# Reading a nanobody interface on a phage Gp15 family protein, one substitution at a time

The target is a Bacteriophage Gp15 family protein from Bacillota; the sequence shown may be one domain of it. The binder is a nanobody, a single antibody domain that mainly uses three loops, CDR1, CDR2 and CDR3, to grip its partner.

Target sequence: MYNFLLDSLPDEYEGYLIRTDYRVGIQISQALEDEELTPQERLAVAFSLLYGEGAPPVQTAYRGLTWFLNAGNPPEEEGEPGGAGQEETGIRFFSFDYDATRLYSGFRRMYHIDLDKTPMHWFRFLALLGDLGECAFTQVVHYRTADLSKMDKETRRTYQRMRHKYALPQPESEESKAFMEKLLTPSSDDHSVGT

Starting binder sequence: QVQLVESGGGLVQAGGSLRLSCAASRSFFWIKSMGWYRQAPGKQRELVADISRSGSTIYADSVKGRFTIARDNAKNTAYLQMNSLKPEDTAVYYCNAQVLGWYSKRLWGQGTQVTVSS

The predicted pose of the binder on its target:
């Protein structure tokens, strides 16, 4: 974890220079979710966006991409039974395309940042995104993610209507979801040894 | 990736107090809600208390007035102050969080034993 007050944010992964502007991170996200691309094409585009002409060997490039998408944090390890957390849902709840105006206005309102005119390291962008308070974007996120089982009937019906209204326009395919989940939480062991 | 670290359990006499804490590692995720469930032997896991990012709280009827949940958003930590403990409160208490990163996830802690004697 980087101290955003004292440390420079990283501009390289294992000695390989990376492009760190948040717009590059957005483009990587869009490429990884592009249903018209094969997984190999998605990775090739993502590596080109992240590393430019100086991409490392594929294994290193892949680890660096995972690291970059996790804002420099260690990835969650598979097969961590009885450890922190069981994942109960895997709902995609935002889109940099569909929510773009709400994200832009959220940064303006909460931070007085004009994203159109402000270069920003991807990790800083993700930290600010995660700290957004009450605004149009976070309200839409509430509609998409709220636990409907905890609501009375009238409130649940309102939330179901709002979920339909603010539904992401392209549902994620199961193949794409599996690809992203594997990318975000890769195994550090290349061998499938009875583990 | 967000992990939950629990602390604060133990053995206490009836009428005593305990404070549970649950810390989530800071990352790019929203921690939308944090709370506790508890499970006594042979029973189903039940909600004890939950607190939203904005501070709205929910309590089980059995703990209202005795337990207080609070949240320090800067530390990504929730606290459960348990006062006037009864033997019926004996259970494993599980921290729970709904976190939002690339996907919505619900995470559980490893559980903390609370035992209320006599």
């Amino acid at each position: 974890m980087y101290n955003f007050l004292l440390d420079s944010l990283p501009d390289e992964y294992e000695g390989y220079l990376i492009r760190t502007d948040y717009r590059v991170g957005i483009q990587i996200s869009q490429a990884l979710e592009d249903e018209e691309l094969t997984p190999q094409e998605r990775l090739a585009v993502a590596f080109s966006l992240l590393y430019g002409e100086g991409a490392p060997p594929v294994q290193t490039a892949y680890r660096g991409l995972t690291w970059f998408l996790n804002a420099g944090n260690p990835p969650e390890e598979e097969g961590e039974p009885g450890g922190a957390g069981q994942e109960e849902t895997g709902i995609r709840f935002f889109s940099f395309d569909y929510d773009a105006t709400r994200l832009y206005s959220g940064f303006r309102r909460m931070y007085h940042i004009d994203l159109d005119k402000t270069p920003m390291h991807w990790f800083r962008f993700l930290a600010l995104l995660g700290d957004l308070g009450e605004c149009a974007f976070t309200q839409v996120v509430h509609y998409r993610t709220a636990d409907l089982s905890k609501m009375d009937k009238e409130t649940r019906r309102t939330y179901q209507r709002m979920r339909h209204k603010y539904a992401l326009p392209q549902p994620e395919s199961e193949e794409s979801k599996a690809f992203m989940e594997k990318l975000l939480t890769p195994s550090s062991d290349d061998h499938s040894v009875g583990t | 990736q967000v992990q939950l670290v629990e602390s604060g359990g133990g053995l206490v006499q009836a009428g005593g107090s305990l404070r549970l804490s649950c810390a989530a590692s800071r990352s790019f995720f929203w921690i939308k809600s944090m709370g506790w469930y508890r499970q006594a032997p042979g029973k189903q896991r039940e909600l004890v208390a939950d607190i939203s990012r904005s501070g709205s709280t929910i309590y089980a009827d059995s703990v209202k007035g005795r337990f207080t949940i609070a949240r320090d958003n800067a530390k990504n930590t929730a606290y459960l102050q348990m006062n006037s403990l009864k033997p019926e409160d004996t259970a494993v208490y599980y921290c729970n969080a709904q976190v939002l990163g690339w996907y919505s996830k619900r995470l559980w802690g490893q559980g903390t034993q609370v035992t209320v004697s006599s």

Residues are numbered sequentially along each chain as shown, not by an antibody scheme. Every structure and every outcome below is a model's computed view of the interface, not a laboratory measurement.

The target's site mixes three kinds of surface. There is a greasy pocket built from L69, F94, F96, W122 and L184, with F93 and L129 close by. There is an exposed strand, Q86 to I91, whose backbone can pair with a binder strand and which carries the acids E87 and E88. Around these lie polar and charged residues: E76, D131, H142, K150 and E172.

In the starting design, the binder's CDR3 does much of the work. W102 fills the greasy pocket, Y103 lies over the strand and reaches E172, and S104 pairs with I91 through the backbone. CDR1 adds F28, W30 and K32, while R53 in CDR2 forms a salt bridge with the target's D131.

Each step below starts from the parent sequence, meaning the best design so far.

## Step 1: K32->Y + S52->N + R106->N

One substitution falls in each CDR. Does the K32->Y + S52->N + R106->N variant bind the target more tightly than the parent sequence does?

Result: No, it is predicted to bind less tightly, and the parent sequence stays. In the parent, K32 packs on the target's H142 and hydrogen-bonds to T145, while R106 forms a salt bridge with E88 but sits near the like-charged K150. S52 has no steady contact. The variant's placement is not predicted confidently, so its new contacts cannot be read. Losing two positive charges may matter, but the three substitutions are not separated.

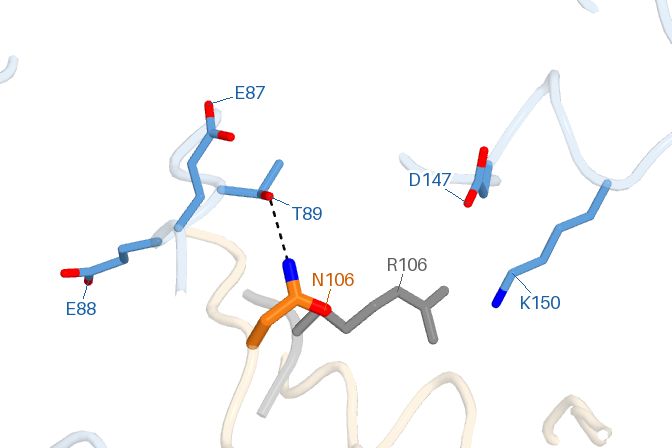
Close-up of R106->N near the target's E87, E88 and K150, with the old side chain gray, the new one orange and the target's residues blue. The close-ups each come from a single predicted structure, whose polar contacts are dashed; the text counts only contacts that most of the models share.

## Step 2: K32->Y + G101->L

The CDR1 change returns, now with a larger residue at G101 in CDR3. Does this variant bind the target less well than the parent sequence?

Result: Yes, far less well, by prediction, and the parent sequence is kept. G101 makes only light contact with the target's F93 and F94, and K32 has the contacts described in step 1. No reliable pose emerges for the variant. Leucine is much bulkier than glycine, so crowding beside those phenylalanines is a possible reason, though K32->Y could contribute too.

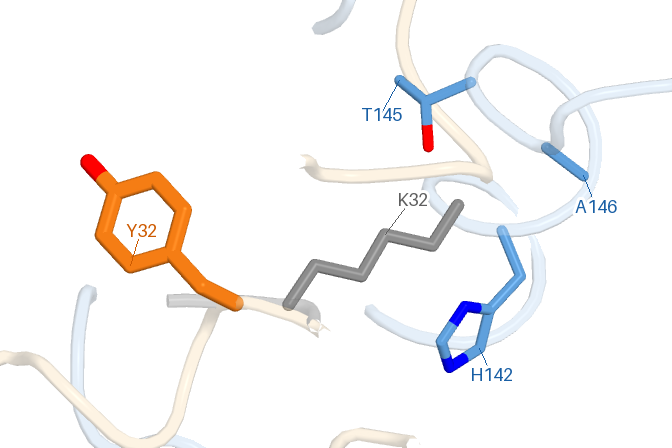
Close-up of K32->Y laid onto the parent's pose, near the target's H142, T145 and A146.

## Step 3: Y103->F

This substitution removes a single hydroxyl group from the CDR3 tyrosine and leaves its ring. Does Y103->F compromise binding relative to the parent sequence?

Result: Yes, it is predicted to compromise it severely, so Y103 remains. In the parent, Y103 packs on the target's G90, I91, R92, E172, K177 and M180, and hydrogen-bonds to E172. The model finds no dependable placement for the variant. Because phenylalanine keeps the aromatic ring but cannot make that hydrogen bond, the link to E172 is probably important.

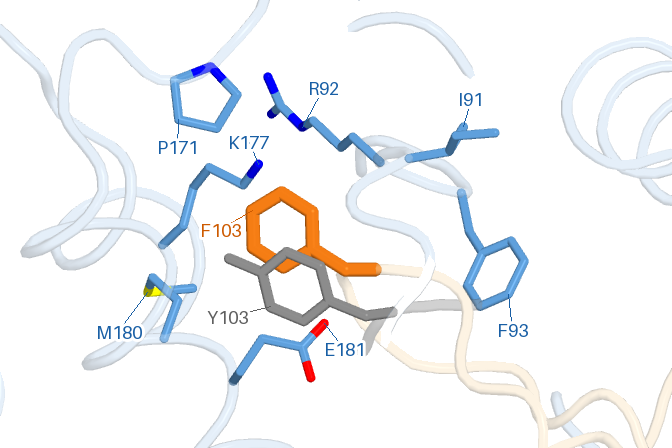
Close-up of Y103->F near the target's I91, R92, K177 and M180.

## Step 4: F28->V + G101->L

A CDR1 aromatic shrinks to valine, while G101 again becomes leucine. Is binding to the target preserved, improved, or reduced following F28->V + G101->L?

Result: Greatly reduced, according to the prediction; the parent sequence carries on. F28 packs on the target's N70 and L126, and valine offers less surface to cover them. The variant's pose is too uncertain to show which contacts survive, and the two substitutions cannot be judged apart here.

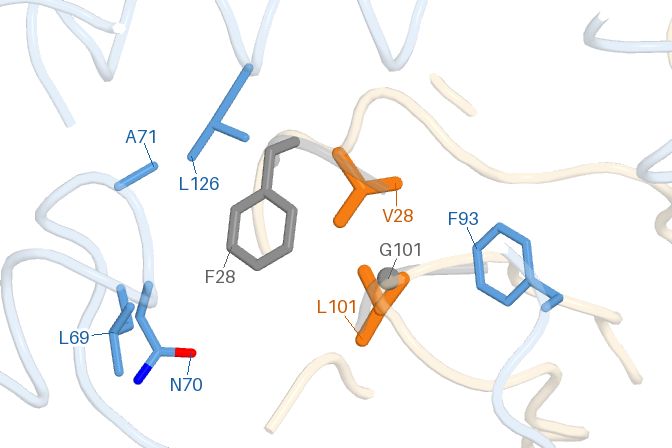
Close-up of F28->V + G101->L laid onto the parent's pose, near the target's N70, F93 and L126.

## Step 5: F28->W + S104->T + R106->N

Position 28 now receives a larger aromatic, S104 gains a methyl group, and R106 loses its charge. Does this variant bind the target more tightly than the parent sequence does?

Result: Yes, more tightly, the model predicts, and it becomes the new parent sequence. W28 packs on the target's A71 and L126. T104 keeps the backbone pairing with I91 and extends it to G90; its side chain hydrogen-bonds to I91's backbone and packs on I91, F93 and T145. N106 gives up the salt bridge with E88 and touches Q86 and E88 only lightly. The added contacts at 28 and 104 may outweigh that loss, but the gain belongs to the trio.

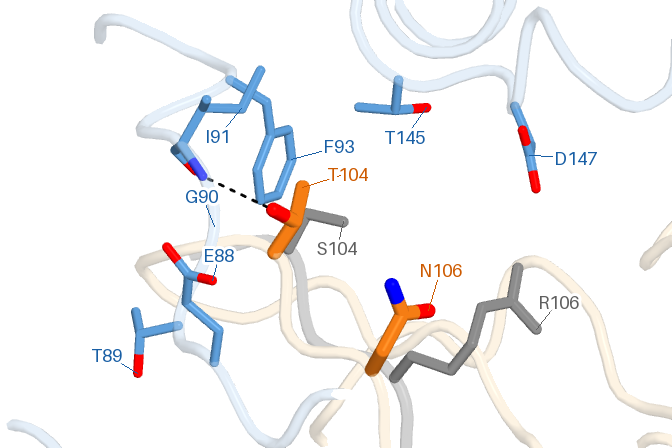
Close-up of S104->T + R106->N near the target's E88, G90, I91, F93 and T145.

## Step 6: W28->V

Here CDR1 position 28 changes alone. Does the W28->V variant bind the target less well than the parent sequence?

Result: Yes, far less well in the prediction, so W28 is retained. W28 packs on the target's A71 and L126, and the variant has no trustworthy pose to compare. With nothing else altered, the drop can be assigned to this substitution. The likely reason is size: valine is too small to replace the tryptophan's broad surface.

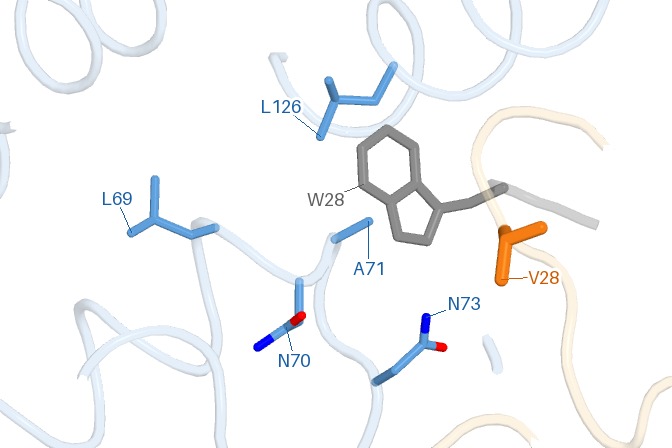
Close-up of W28->V laid onto the parent's pose, near the target's A71 and L126.

## Step 7: K32->Y + T104->S

Tyrosine is tried again at position 32, and T104 returns to serine. Does K32->Y + T104->S compromise binding relative to the parent sequence?

Result: Yes, the predicted loss is large, and the parent sequence is unchanged. K32 now hydrogen-bonds to the target's H142 and packs on T145, while T104 has the strand contacts gained in step 5. The variant cannot be placed with confidence. Serine keeps a hydroxyl but lacks threonine's methyl, so lost packing may contribute; the share due to K32->Y is unknown.

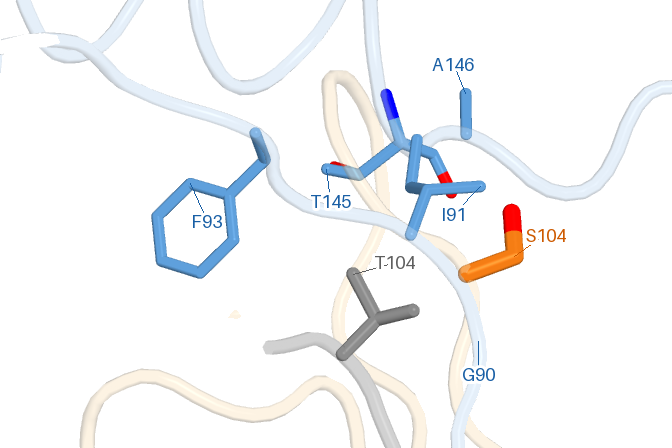
Close-up of T104->S laid onto the parent's pose, near the target's G90, I91, F93 and T145.

## Step 8: K32->E

Position 32 now changes by itself, and its charge flips from positive to negative. Is binding to the target preserved, improved, or reduced following K32->E?

Result: Improved, by prediction, and E32 enters the parent sequence. E32 keeps a hydrogen bond to the target's H142 but drops the packing on T145. An acid is a reasonable partner for histidine, which can carry positive charge. Elsewhere, F29 gains packing on F93 and L129, while R53 loses its salt bridge with D131 and W102 its packing on L69. This mixed tally does not fully explain the gain.

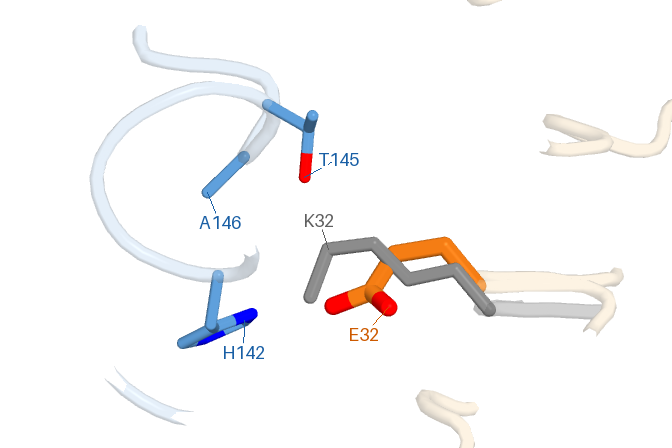
Close-up of K32->E near the target's H142 and T145.

## Step 9: D50->F + Y103->H

A CDR2 acid becomes aromatic, and the CDR3 tyrosine becomes histidine. Does the D50->F + Y103->H variant bind the target more tightly than the parent sequence does?

Result: No, it is predicted to bind about as tightly, and the parent sequence is not replaced. D50 has a salt bridge with the target's K150; F50 only packs there. H103 still hydrogen-bonds to E172 and packs on T89, I91, R92 and M180, though it loses L184. Keeping the polar link to E172 may help histidine stand in for tyrosine, but opposing effects from the pair could also cancel.

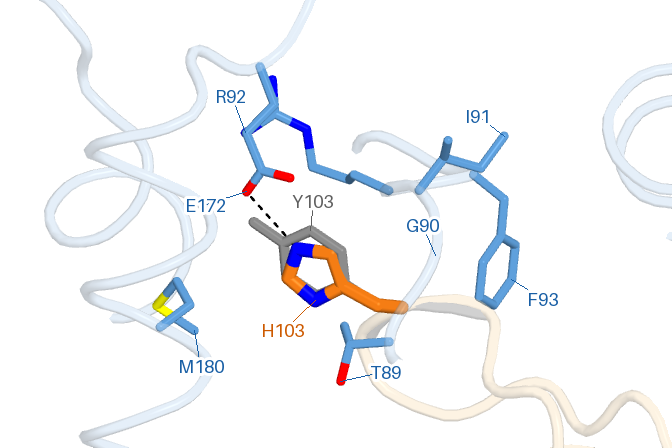
Close-up of Y103->H near the target's I91, R92, E172 and M180.

## Step 10: I31->T + N106->L

One substitution is in CDR1 and the other in CDR3. Does this variant bind the target less well than the parent sequence?

Result: No, it is predicted to bind better, and it becomes the new parent sequence. Position 31 has no steady target contact before or after. N106 only grazes E87 and E88, whereas L106 pairs with E88 backbone to backbone. W102 also regains packing on L69 and adds R92, while W28 loses A71. The extra strand pairing may help, but the two substitutions are not tested apart.

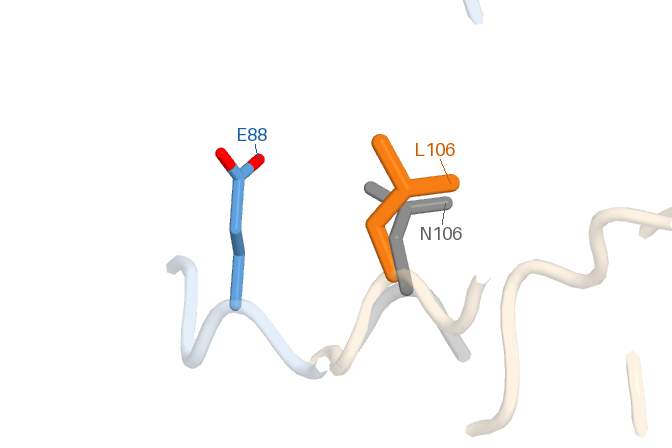
Close-up of N106->L near the target's E88.

## Step 11: R53->E + I58->W + L100->P

Two CDR2 residues and one in CDR3 change together. Does R53->E + I58->W + L100->P compromise binding relative to the parent sequence?

Result: Yes, severely, in the model's prediction, and all three original residues stay. R53's side chain hydrogen-bonds to the backbone of the target's L132, I58 packs on K150, and L100 packs on F93. The variant yields no pose firm enough to interpret. Reversing R53's charge near the target's acidic D131 and E134 is one plausible problem among three changes.

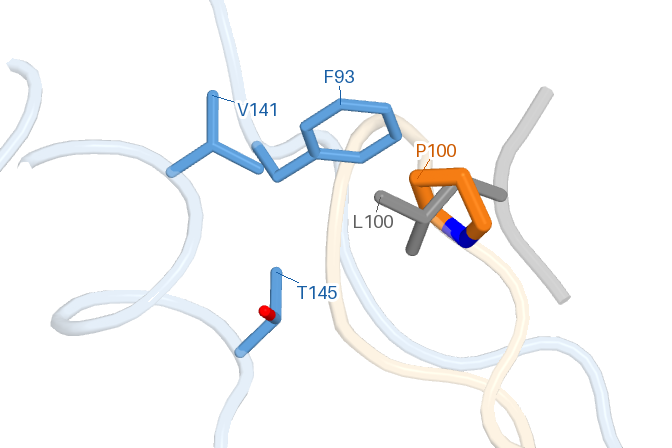
Close-up of L100->P laid onto the parent's pose, near the target's F93 and T145.

## Step 12: R26->Q + F29->E + E32->Q

Three CDR1 residues change: one loses a positive charge, one swaps an aromatic for an acid, and one loses a negative charge. Is binding to the target preserved, improved, or reduced following R26->Q + F29->E + E32->Q?

Result: Reduced, the prediction says, and the parent sequence holds. R26 had a salt bridge with the target's E76 and a hydrogen bond to P74's backbone; Q26 merely brushes M1. F29 had packed on F93, F94, L129 and F137, but E29 has no steady contact, as might be expected of a charged group in greasy surroundings. Q32 keeps the hydrogen bond to H142. W30 also loses T138 and V141.

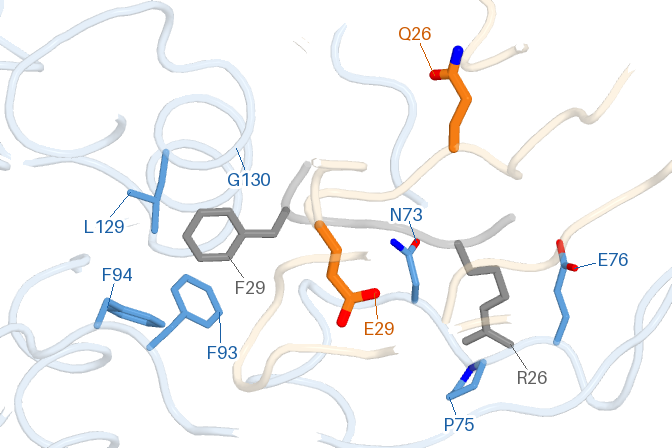
Close-up of R26->Q + F29->E near the target's E76, F93, F94 and L129.

## Step 13: S54->A + I58->L + Y103->W

Two modest CDR2 changes accompany a larger aromatic at position 103. Does this variant bind the target more tightly than the parent sequence does?

Result: No, far less tightly, by prediction, so the parent sequence remains. S54 loses a faint contact with the target's E134, and L58 still packs on K150 as I58 did. W103 keeps packing on T89, I91, R92, M180 and L184 and reaches E181, but loses K177 and the hydrogen bond to E172. That lost polar link is the most visible change, though the substitutions are combined.

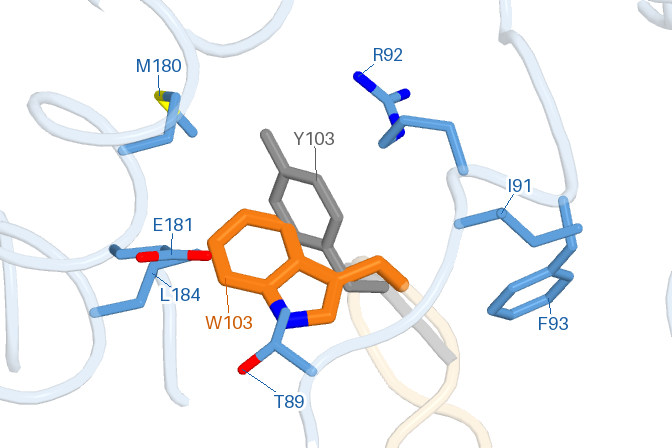
Close-up of Y103->W near the target's I91, R92, M180, E181 and L184.

## Step 14: R26->E

CDR1 position 26 is now altered alone, from positive to negative. Does the R26->E variant bind the target less well than the parent sequence?

Result: Yes, less well, as predicted, and R26 stays. The arginine's salt bridge with the target's E76 and its hydrogen bond to P74's backbone both vanish, leaving E26 with a marginal contact to M1. Glutamate probably fails here because its charge matches that of E76.

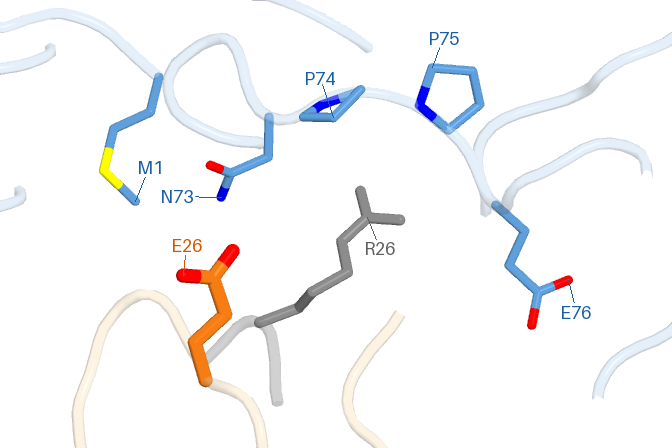
Close-up of R26->E near the target's M1, P74 and E76.

## Step 15: F29->I + W102->G + T104->S

Two aromatics and the CDR3 threonine are replaced together. Does F29->I + W102->G + T104->S compromise binding relative to the parent sequence?

Result: Yes, the predicted damage is large, and the parent sequence is kept. W102 had packed on the target's S29, L69, R92, F94, F96, W122 and L184, and glycine has no side chain to fill that pocket. F29's packing and T104's strand contacts are also at stake. With no confident model of the variant, the three effects cannot be divided.

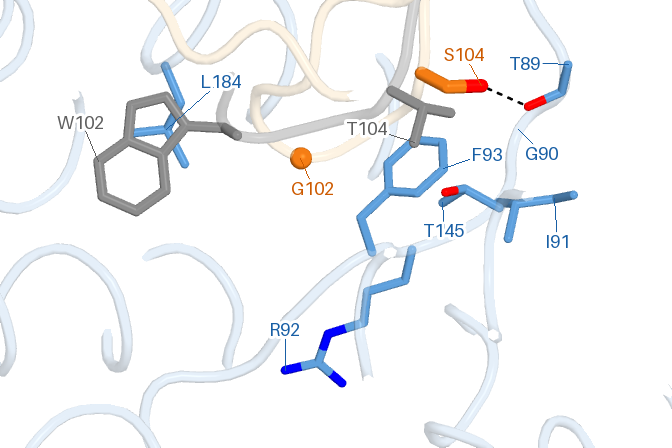
Close-up of W102->G + T104->S near the target's I91, R92, F93 and L184.

## Step 16: F29->V + T104->I

Both new residues are branched and greasy. Is binding to the target preserved, improved, or reduced following F29->V + T104->I?

Result: Greatly reduced, in the model's estimate; F29 and T104 stay in the parent sequence. Isoleucine lacks the hydroxyl with which T104 hydrogen-bonds to the backbone of the target's I91, and valine is smaller than the phenylalanine that packs among F93, F94, L129 and F137. Either loss could be responsible, and the variant's own pose is unclear.

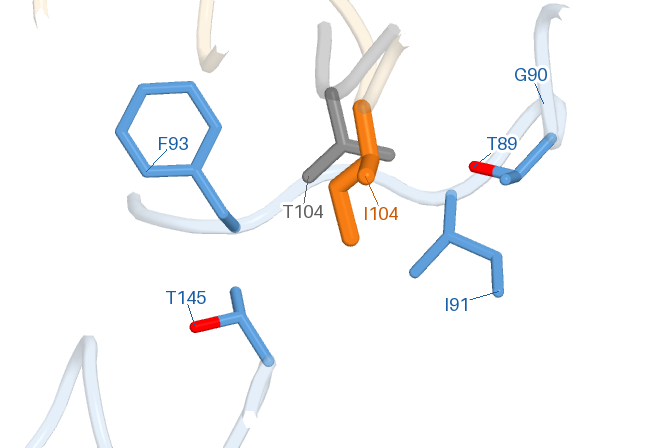
Close-up of T104->I near the target's G90, I91, F93 and T145.

## Step 17: F29->Y + L107->E

F29 gains a hydroxyl, and L107 in CDR3 becomes an acid. Does the F29->Y + L107->E variant bind the target more tightly than the parent sequence does?

Result: No, less tightly, by prediction, and the parent sequence stands. Y29 hydrogen-bonds to the target's N70 but gives up F29's packing on F93, F94, L129 and F137. L107 had packed on E87; E107 has no steady contact, plausibly because like charges repel. R53 also loses its hydrogen bond to L132's backbone. The two substitutions share the outcome.

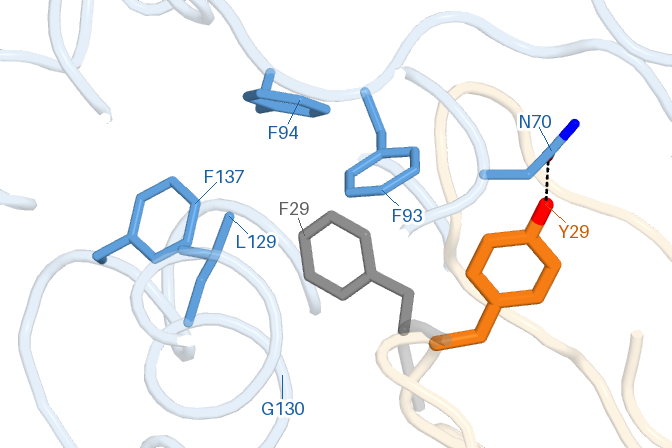
Close-up of F29->Y near the target's N70, F93, F94, L129 and F137.

## The final design

The best design is the parent sequence from step 10. It differs from the start by F28->W, I31->T, K32->E, S104->T and R106->L, and is predicted to bind far better than the starting design.

Final binder sequence: QVQLVESGGGLVQAGGSLRLSCAASRSWFWTESMGWYRQAPGKQRELVADISRSGSTIYADSVKGRFTIARDNAKNTAYLQMNSLKPEDTAVYYCNAQVLGWYTKLLWGQGTQVTVSS

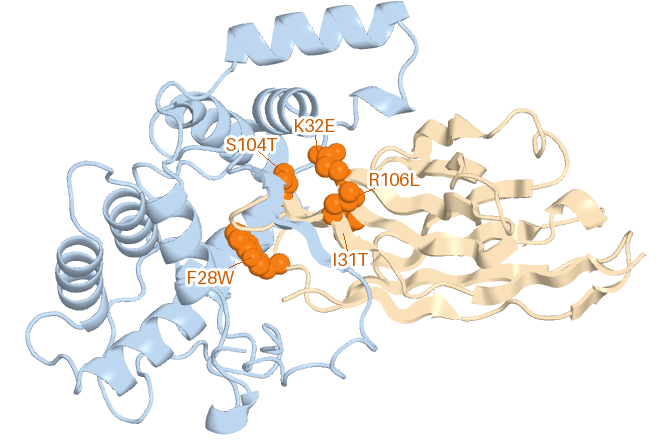
The whole final complex, with the target pale blue, the binder pale orange and the side chains that differ from the start shown as orange spheres.

## What this target wants from a binder

The predictions favor broad aromatics in CDR1. Position 28 is the clearest case: tryptophan far outperforms valine when changed alone. At position 29, phenylalanine sits among the target's F93, F94, L129 and F137, and glutamate, isoleucine, valine and tyrosine all appear in weaker variants, though always beside other changes.

Charge should match its surroundings. Arginine at 26 suits the target's E76, and reversing it alone is predicted to hurt. Glutamate at 32, facing H142, is favored over lysine in a direct comparison; tyrosine there appears only in losing combinations. An acid at 107, close to E87, looks unwise, with the doubt that it was tested in a pair. The salt bridge from D50 to K150 seems less critical, since a variant without it is predicted to hold level.

In CDR3, the predictions favor keeping W102 in the greasy pocket, although its removal was tested only alongside other changes. Position 103 wants an aromatic ring that can also hydrogen-bond to E172: phenylalanine alone fails badly in the predictions, and histidine, in a pair, holds level. Position 104 favors threonine, which combines a hydroxyl with a small greasy group; serine and isoleucine each offer only one of these, and both did poorly in combinations. Position 106 does not appear to need a charge, and leucine there accompanies backbone pairing with E88. Finally, the predictions advise caution about bulk at G101, where leucine appears only in variants that fared far worse.